# A nanobody against an archaeal NYN domain

An isoleucine on one helix of the target, an archaeal NYN domain-containing protein, lay against two CDR2 side chains of the starting nanobody. Just past that helix, a target loop met CDR1 and CDR3.

Target sequence: MRDSVGLIVNGPNVLLKKYNFNLESILNAVKNWGRIVIGKVILNHNAPQKLIETVINHGLEPVIVNGRVDVAFTVEAMKLIYNSKISVLALAVRDAHFLPVLIEAKKAGKEVVIVGPRVLSEVLQNAADKVIILSP

Starting nanobody: QVQLQESGGGLVQPGGSLRLSCAASGDELSEYNGGWYRQSPGKQRELVATINSGGIPYHVYSVKGRFTISRENAKNAWYLQMNSLKPEDTGVYYCHAPPPGRPPSWGQGTQVTVSS

Modelled complex:
């Protein structure tokens, strides 16, 4: 039986042209850890429509926010952490201030996989069960 | 894998209304997003609207305020209410059910024609 994966992507954090870091690369990396059963991509209100369409076409939910992206990411991540249908939480993030999310996921018994660019915070890398660095 | 069946297309005058239905059958559909795309002759298929399993909709700018996507999880169905139709809304409308991280299922399409 393959593990069930909940994926959440911090769009402004990781979907930047300067990192050449795209949604398909994240999905391909995460699929090695199980079947993605829920996927969400946090976007700010000015996200290009083409990016929103790409998210939708991959079966992920675009979560478009007018406020703080970090708050929305954390709220949606907590929903996945306490979803009993998933065993692996896959986080596509970069910055260390998401460490509390990783800690809560591990306390809830989830395996934590982090996918990020080369500049991924070492604090997050040390806290995750598995780290995937995607580079161009 | 899901099977999708569209209905509700037809010929309508400008300013008129139509309601499209997508009936889905197959495995566990509670986690699927529902959606509608359309294709005008000679153009690429384009997104119209989506609705997640929790009922949160997204509409592209060109139809916002005129079209409303909705969902009936008990019937494994989602709908597109199209009001204030314009000739540029003419096209084949496809329902769309992408599972997370996998290729979407598509319906066969239903024709919508808006002309006097």
């Amino acid at each position: 039986m393959r593990d069930s994966v909940g994926l959440i992507v911090n769009g402004p954090n990781v979907l930047l042209k300067k990192y050449n870091f795209n949604l398909e690369s994240i999905l391909n990396a995460v699929k090695n850890w199980g079947r993605i059963v829920i996927g969400k991509v946090i976007l700010n209100h000015n996200a290009p429509q083409k990016l929103i369409e790409t998210v939708i076409n991959h079966g992920l939910e675009p979560v478009i926010v007018n406020g703080r992206v970090d708050v929305a990411f954390t709220v949606e991540a907590m929903k996945l952490i306490y979803n009993s249908k998933i065993s692996v939480l896959a986080l596509a993030v970069r910055d260390a201030h998401f460490l509390p999310v990783l800690i809560e996921a591990k306390k809830a018994g989830k395996e934590v996989v982090i996918v990020g660019p080369r500049v991924l915070s070492e604090v997050l890398q040390n806290a995750a069960d598995k780290v995937i660095i995607l580079s161009p | 894998q899901v099977q999708l069946q569209e209905s509700g297309g037809g010929l309508v005058q400008p300013g008129g209304s139509l309601r499209l239905s997508c009936a889905a059958s197959g495995d566990e559909l509670s986690e699927y997003n529902g959606g509608w795309y359309r294709q005008s002759p000679g153009k690429q298929r384009e997104l119209v609207a989506t609705i997640n399993s929790g009922g949160i909709p997204y509409h592209v700018y060109s139809v916002k305020g005129r079209f409303t996507i909705s969902r009936e999880n008990a019937k494994n169905a989602w709908y597109l209410q199209m009001n204030s139709l314009k000739p540029e809304d003419t096209g084949v409308y496809y329902c769309h059910a992408p599972p997370p991280g996998r290729p979407p299922s598509w319906g066969q399409g239903t024709q919508v024609t808006v002309s006097s």

All structures and binding effects here were predicted rather than measured, and may be mistaken. Nanobody residues are numbered sequentially, not by an antibody scheme.

## The target's helix and neighboring loops

The first variant carried N33->L in CDR1, where asparagine had hydrogen-bonded to the backbone of target L60. It ranked about level with the start, which remained the current lead. Leucine packed against target I56 and E61, so nonpolar contact apparently made up for the lost bond.

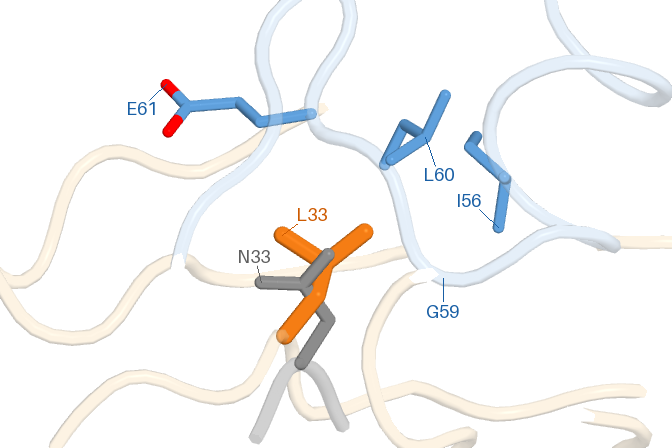
N33->L near target I56, L60 and E61, with the old side chain gray, the new one orange and target residues blue. Here and below, any dashes link polar atoms that lie close in one sampled model; some don't hold up in repeat predictions, and the text doesn't count them.

R102->Y replaced a CDR3 arginine that sat near the like-charged target R35. The variant ranked far lower and had no reliable pose. Removing a repulsion would ordinarily help, so the contacts did not explain this.

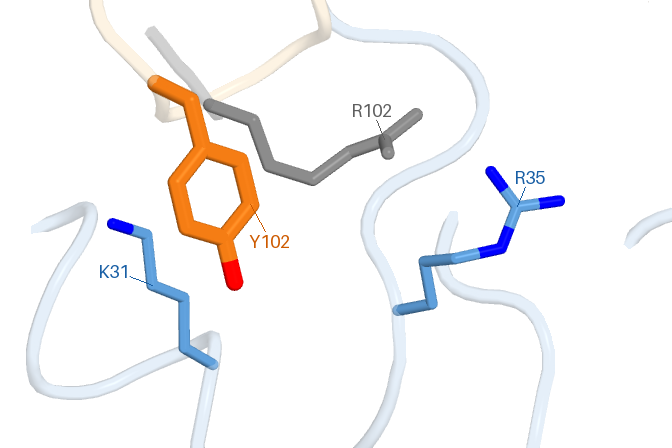
R102->Y with target K31 and R35.

Nanobody P100, which rested on target I36 and V37, was changed next, by P100->N. The modelled interface deteriorated sharply, leaving no dependable placement. A polar amide probably suited this hydrophobic patch poorly, and the loop also lost proline's rigidity.

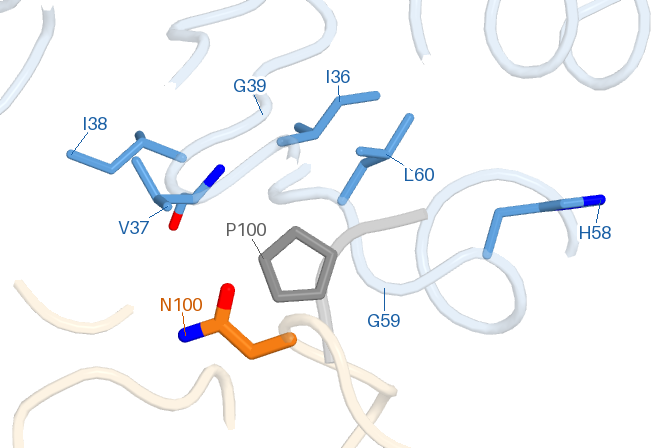
P100->N with target I36, V37 and G59.

In CDR2, T50->I altered a threonine lying against target I56. This was computed to be unfavorable, and the docking became uncertain. Isoleucine is more hydrophobic but also larger, and may have lacked room.

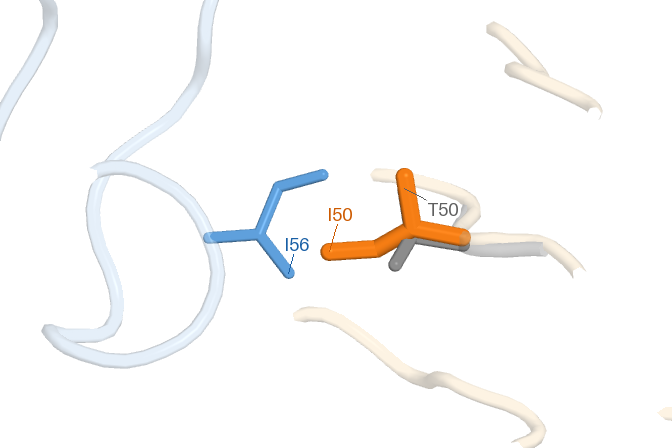
T50->I beside target I56, with the variant laid onto the earlier pose.

## CDR3 and the residues flanking it on the interface

One variant combined Y58->L, P98->L and R102->L. The tyrosine had covered target I52 and I56, the proline had touched target G59, and the arginine had neighbored target R35. It ranked much lower, without a credible pose. Leucine offers neither a broad aromatic face nor a backbone restraint, but no one mutation could be blamed.

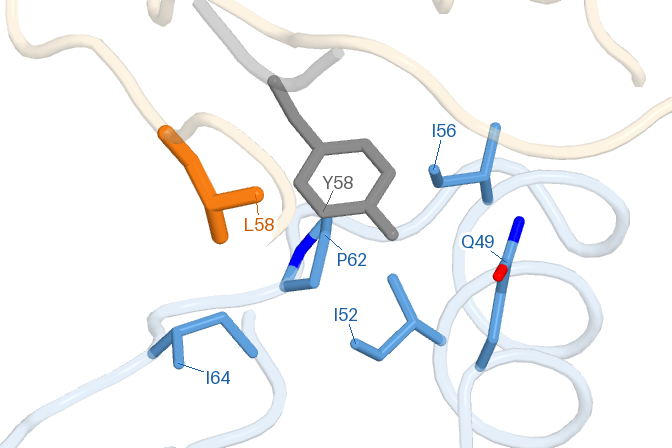
Y58->L with target I52, I56 and I64.

P98->S alone tested the proline against target G59. The modelled interface deteriorated, and the complex was poorly defined. A hydroxyl may have been a poor substitute for the nonpolar ring there.

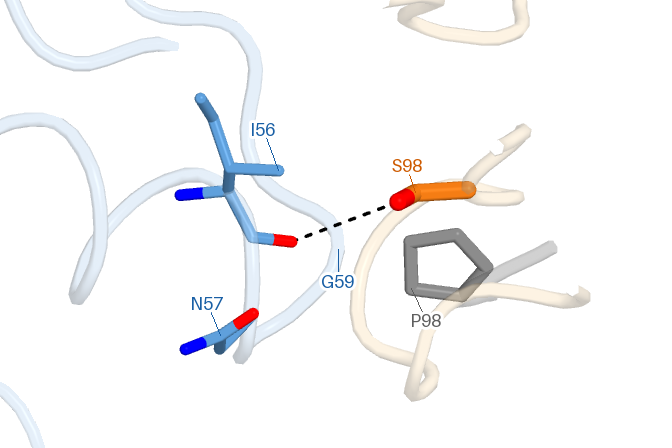
P98->S with target I56, N57 and G59.

P98->G, P99->R and R102->W came together, replacing the proline on target G59, another that grazed target H58 and G59, and the arginine near target R35. The set was computed to be strongly unfavorable and gave no trustworthy pose. Losing two prolines might have loosened CDR3, though the change at 102 could have been enough.

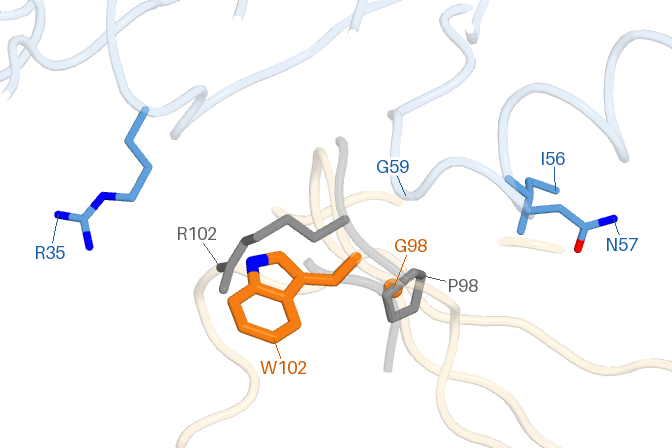
R102->W and P98->G with target R35, I56 and G59.

Next came Y58->F, P100->F and G101->W. Nanobody Y58 had packed on target I52 and I56, and P100 on target I36 and V37, while the G101 backbone had hydrogen-bonded to target K31 and H58. The ranking fell steeply, and no convincing complex emerged. Two large rings may have crowded the loop tip, but their effects were not separated.

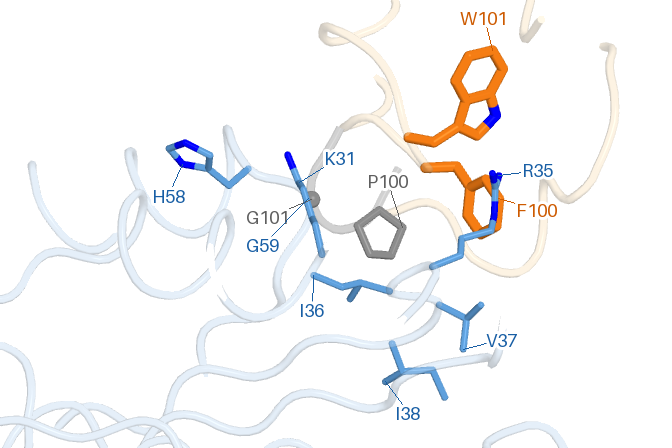
P100->F and G101->W near target K31, I36 and H58, with the variant laid onto the earlier pose.

P98->T returned to the contact with target G59. It ranked lower, with its placement unresolved. Like serine, threonine brought a hydroxyl to a spot that perhaps disfavored one.

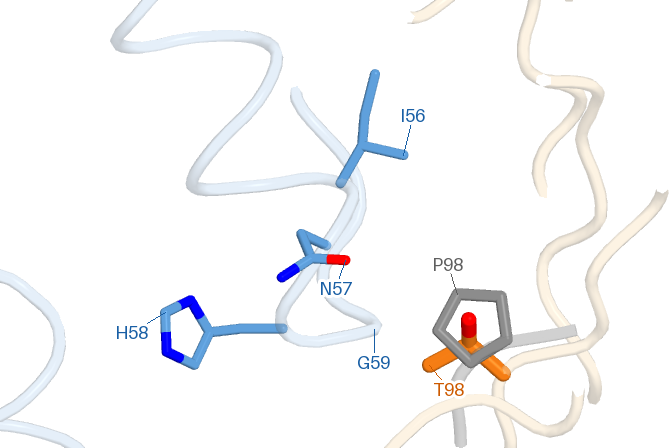
P98->T near target I56 and G59, with the variant laid onto the earlier pose.

Y58->G, G101->P and R102->H changed the tyrosine over target I52 and I56, the glycine bonded to target K31 and H58, and the arginine beside target R35. The modelled interface deteriorated greatly, and no firm pose was found. Glycine gave up the aromatic packing and proline lacks a backbone NH, so several causes were plausible.

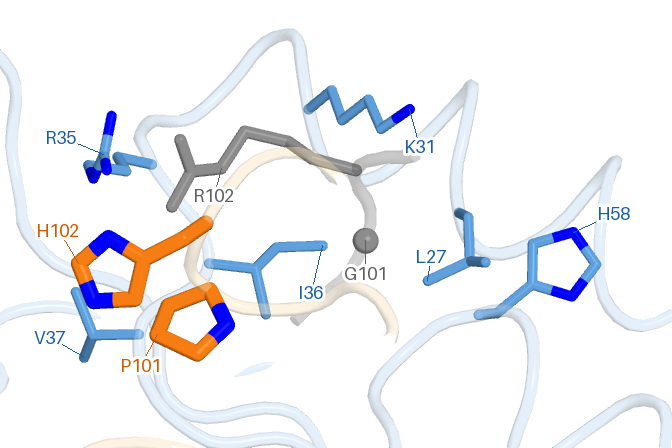
G101->P and R102->H near target K31, R35 and H58, with the variant laid onto the earlier pose.

E31->T, N52->L and G101->L spanned all three CDRs. Nanobody E31 had brushed target V37, I38 and K85, N52 had packed against and hydrogen-bonded to target E61, and G101 had made its two backbone bonds. This variant ranked far lower and could not be placed reliably. Leucine at 52 cannot hydrogen-bond to a carboxylate, which may have contributed.

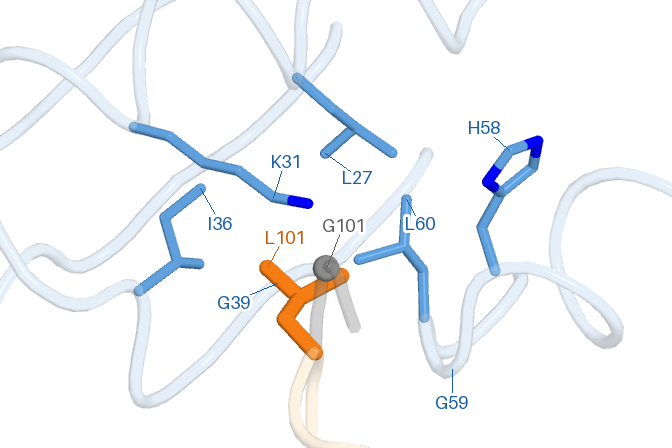
G101->L with target K31, I36 and H58.

P100->V exchanged the proline on target I36 and V37 for another small nonpolar residue. The change was computed to be unfavorable, again with an uncertain pose. Hydrophobicity alone seemed insufficient, suggesting that proline's shape or stiffness mattered.

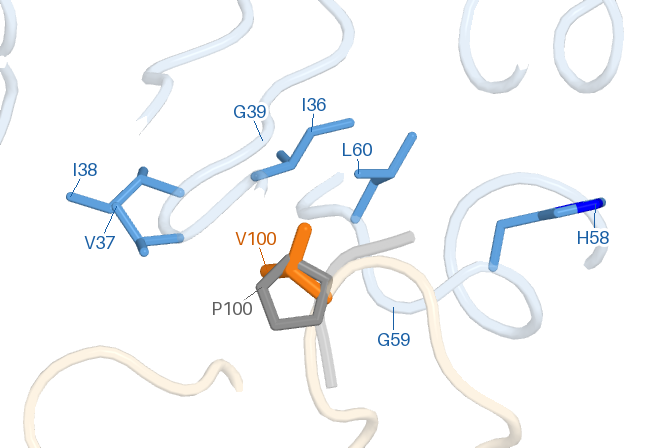
P100->V with target I36, V37 and G59.

## CDR1, CDR2 and the target's edge

N33->L reappeared with G54->D and P99->R. Nanobody N33 had bonded to the target L60 backbone, G54 had no lasting contact, and P99 had only skimmed target H58 and G59. The modelled interface improved, and this variant became the current lead.

The new L33 lightly touched target I56 and L60, R99 skimmed the same residues as the proline, and D54 made no stable contact. Nanobody P100 gained packing on target G59, while G101 lost both hydrogen bonds. Since N33->L alone had been neutral, the gain probably involved one or both other mutations, though their contacts did not show how.

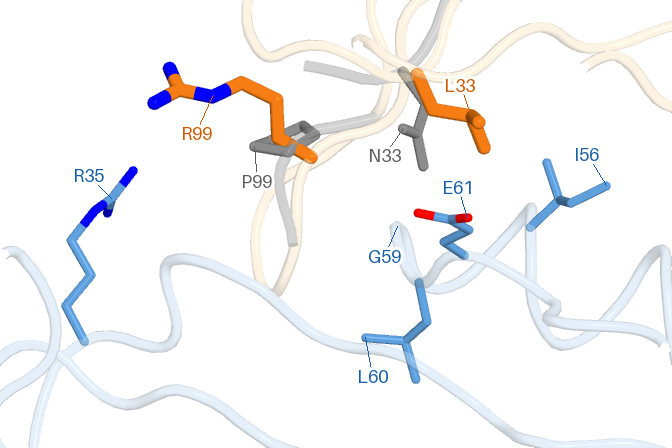
N33->L and P99->R with target R35, I56, G59 and E61.

On this background, E31->K, L33->R and G101->K added three positive charges. E31 had lacked a consistent partner, L33 had grazed target I56 and L60, and G101 had grazed target H58. The variant ranked far below the current lead, with no secure pose. Repulsion from target K85 or a charge against target I56 could have contributed.

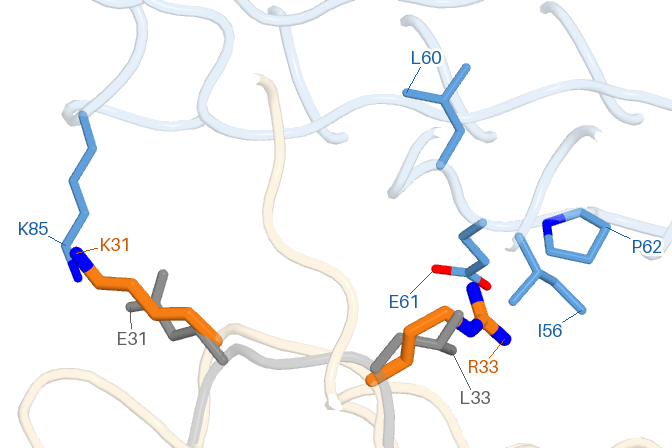
L33->R and E31->K near target I56, E61 and K85, with the variant laid onto the earlier pose.

I56->T changed the nanobody's own I56, a CDR2 residue with no persistent target contact. It ranked higher and was carried forward as the current lead. The threonine made no steady contact either, but nanobody N52 traded its hydrogen bond to target E61 for one to the target P62 backbone. Nanobody S53 now bonded to target E61 through both backbone and side chain. The benefit was probably indirect, arising from how CDR2 settled.

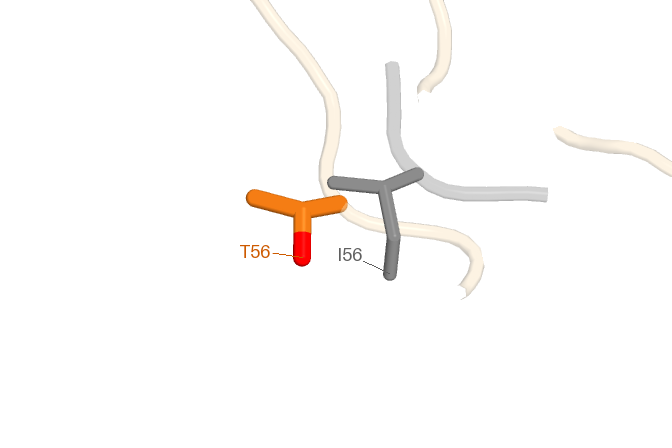
Nanobody I56->T, with no target residue close enough to be drawn.

E28->S, P98->G and P104->A followed. Of the old residues only P98 had steadily engaged the target, at I56 and G59. The ranking was essentially unchanged, and the current lead stayed. G98 only brushed target G59, and nanobody P100 shifted from target G59 to I38. Nanobody L33 gained packing on target G59, and G101 regained its backbone bond to target H58. These gains may have offset the missing ring, which was dispensable in this setting.

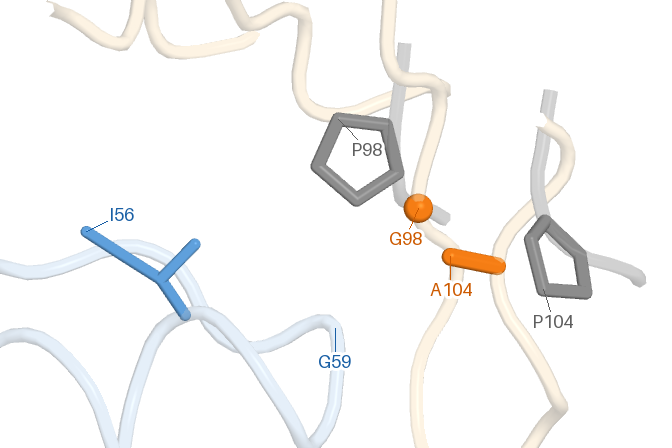
P98->G and P104->A with target I56 and G59.

E31->I was then joined to P98->G and P104->A, which replaced the same two prolines. In the current lead, nanobody E31 packed on target I38, hydrogen-bonded to N83 and formed a salt bridge with K85. The combination was computed to be unfavorable.

I31 kept no steady contact and G98 only grazed target G59. Nanobody Y32 gained contacts with target I38 and G39, but N52 and S53 lost their hydrogen bonds. Because the proline mutations had been tolerated alongside E28->S, losing the glutamate was the likeliest cause, although it was not tested alone.

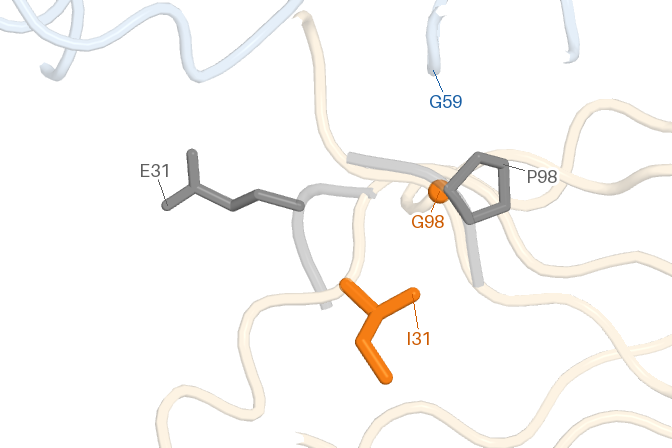
E31->I and P98->G with target G59, the old nanobody laid onto the new pose.

## What this target asks of a binder

The best design carried N33->L, G54->D, I56->T and P99->R. It ranked far higher than the start, and its predicted interface was moderately confident.

Final nanobody: QVQLQESGGGLVQPGGSLRLSCAASGDELSEYLGGWYRQSPGKQRELVATINSDGTPYHVYSVKGRFTISRENAKNAWYLQMNSLKPEDTGVYYCHAPRPGRPPSWGQGTQVTVSS

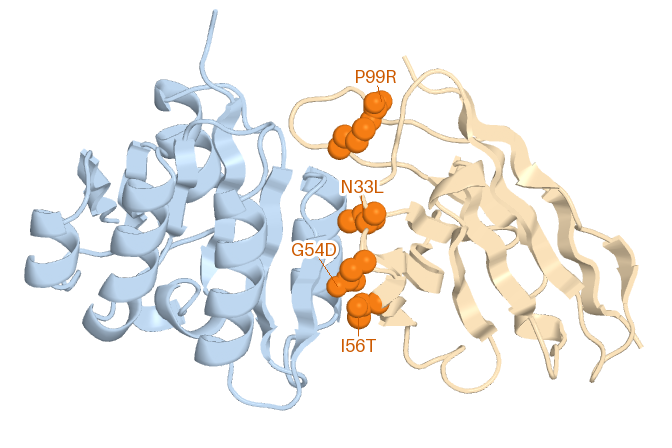
The final complex, with the target pale blue, the nanobody pale orange and the changed side chains as orange spheres.

The predictions favor compact, largely nonpolar cover for target I56, supplied by nanobody L33, L47, T50 and P98, with aromatic Y58 over target I52 and I64. They also favor proline at nanobody position 100, against target I36, G59 and L60.

Around that core, the models favor small hydrogen-bonding residues at nanobody 52 and 53, facing target E61 and P62, and glutamate at 31, facing target N83 and K85. Nanobody D54 paired with target K79 in the final model, although it also lay near the like-charged E76 and its value was never isolated.

The predictions argue against isoleucine at nanobody 50, serine or threonine at 98, and asparagine or valine at 100. Replacing G101 always fared badly, though only in combinations. Every variant that replaced R102 also ranked far lower, so its apparent clash with target R35 is a poor reason to remove it.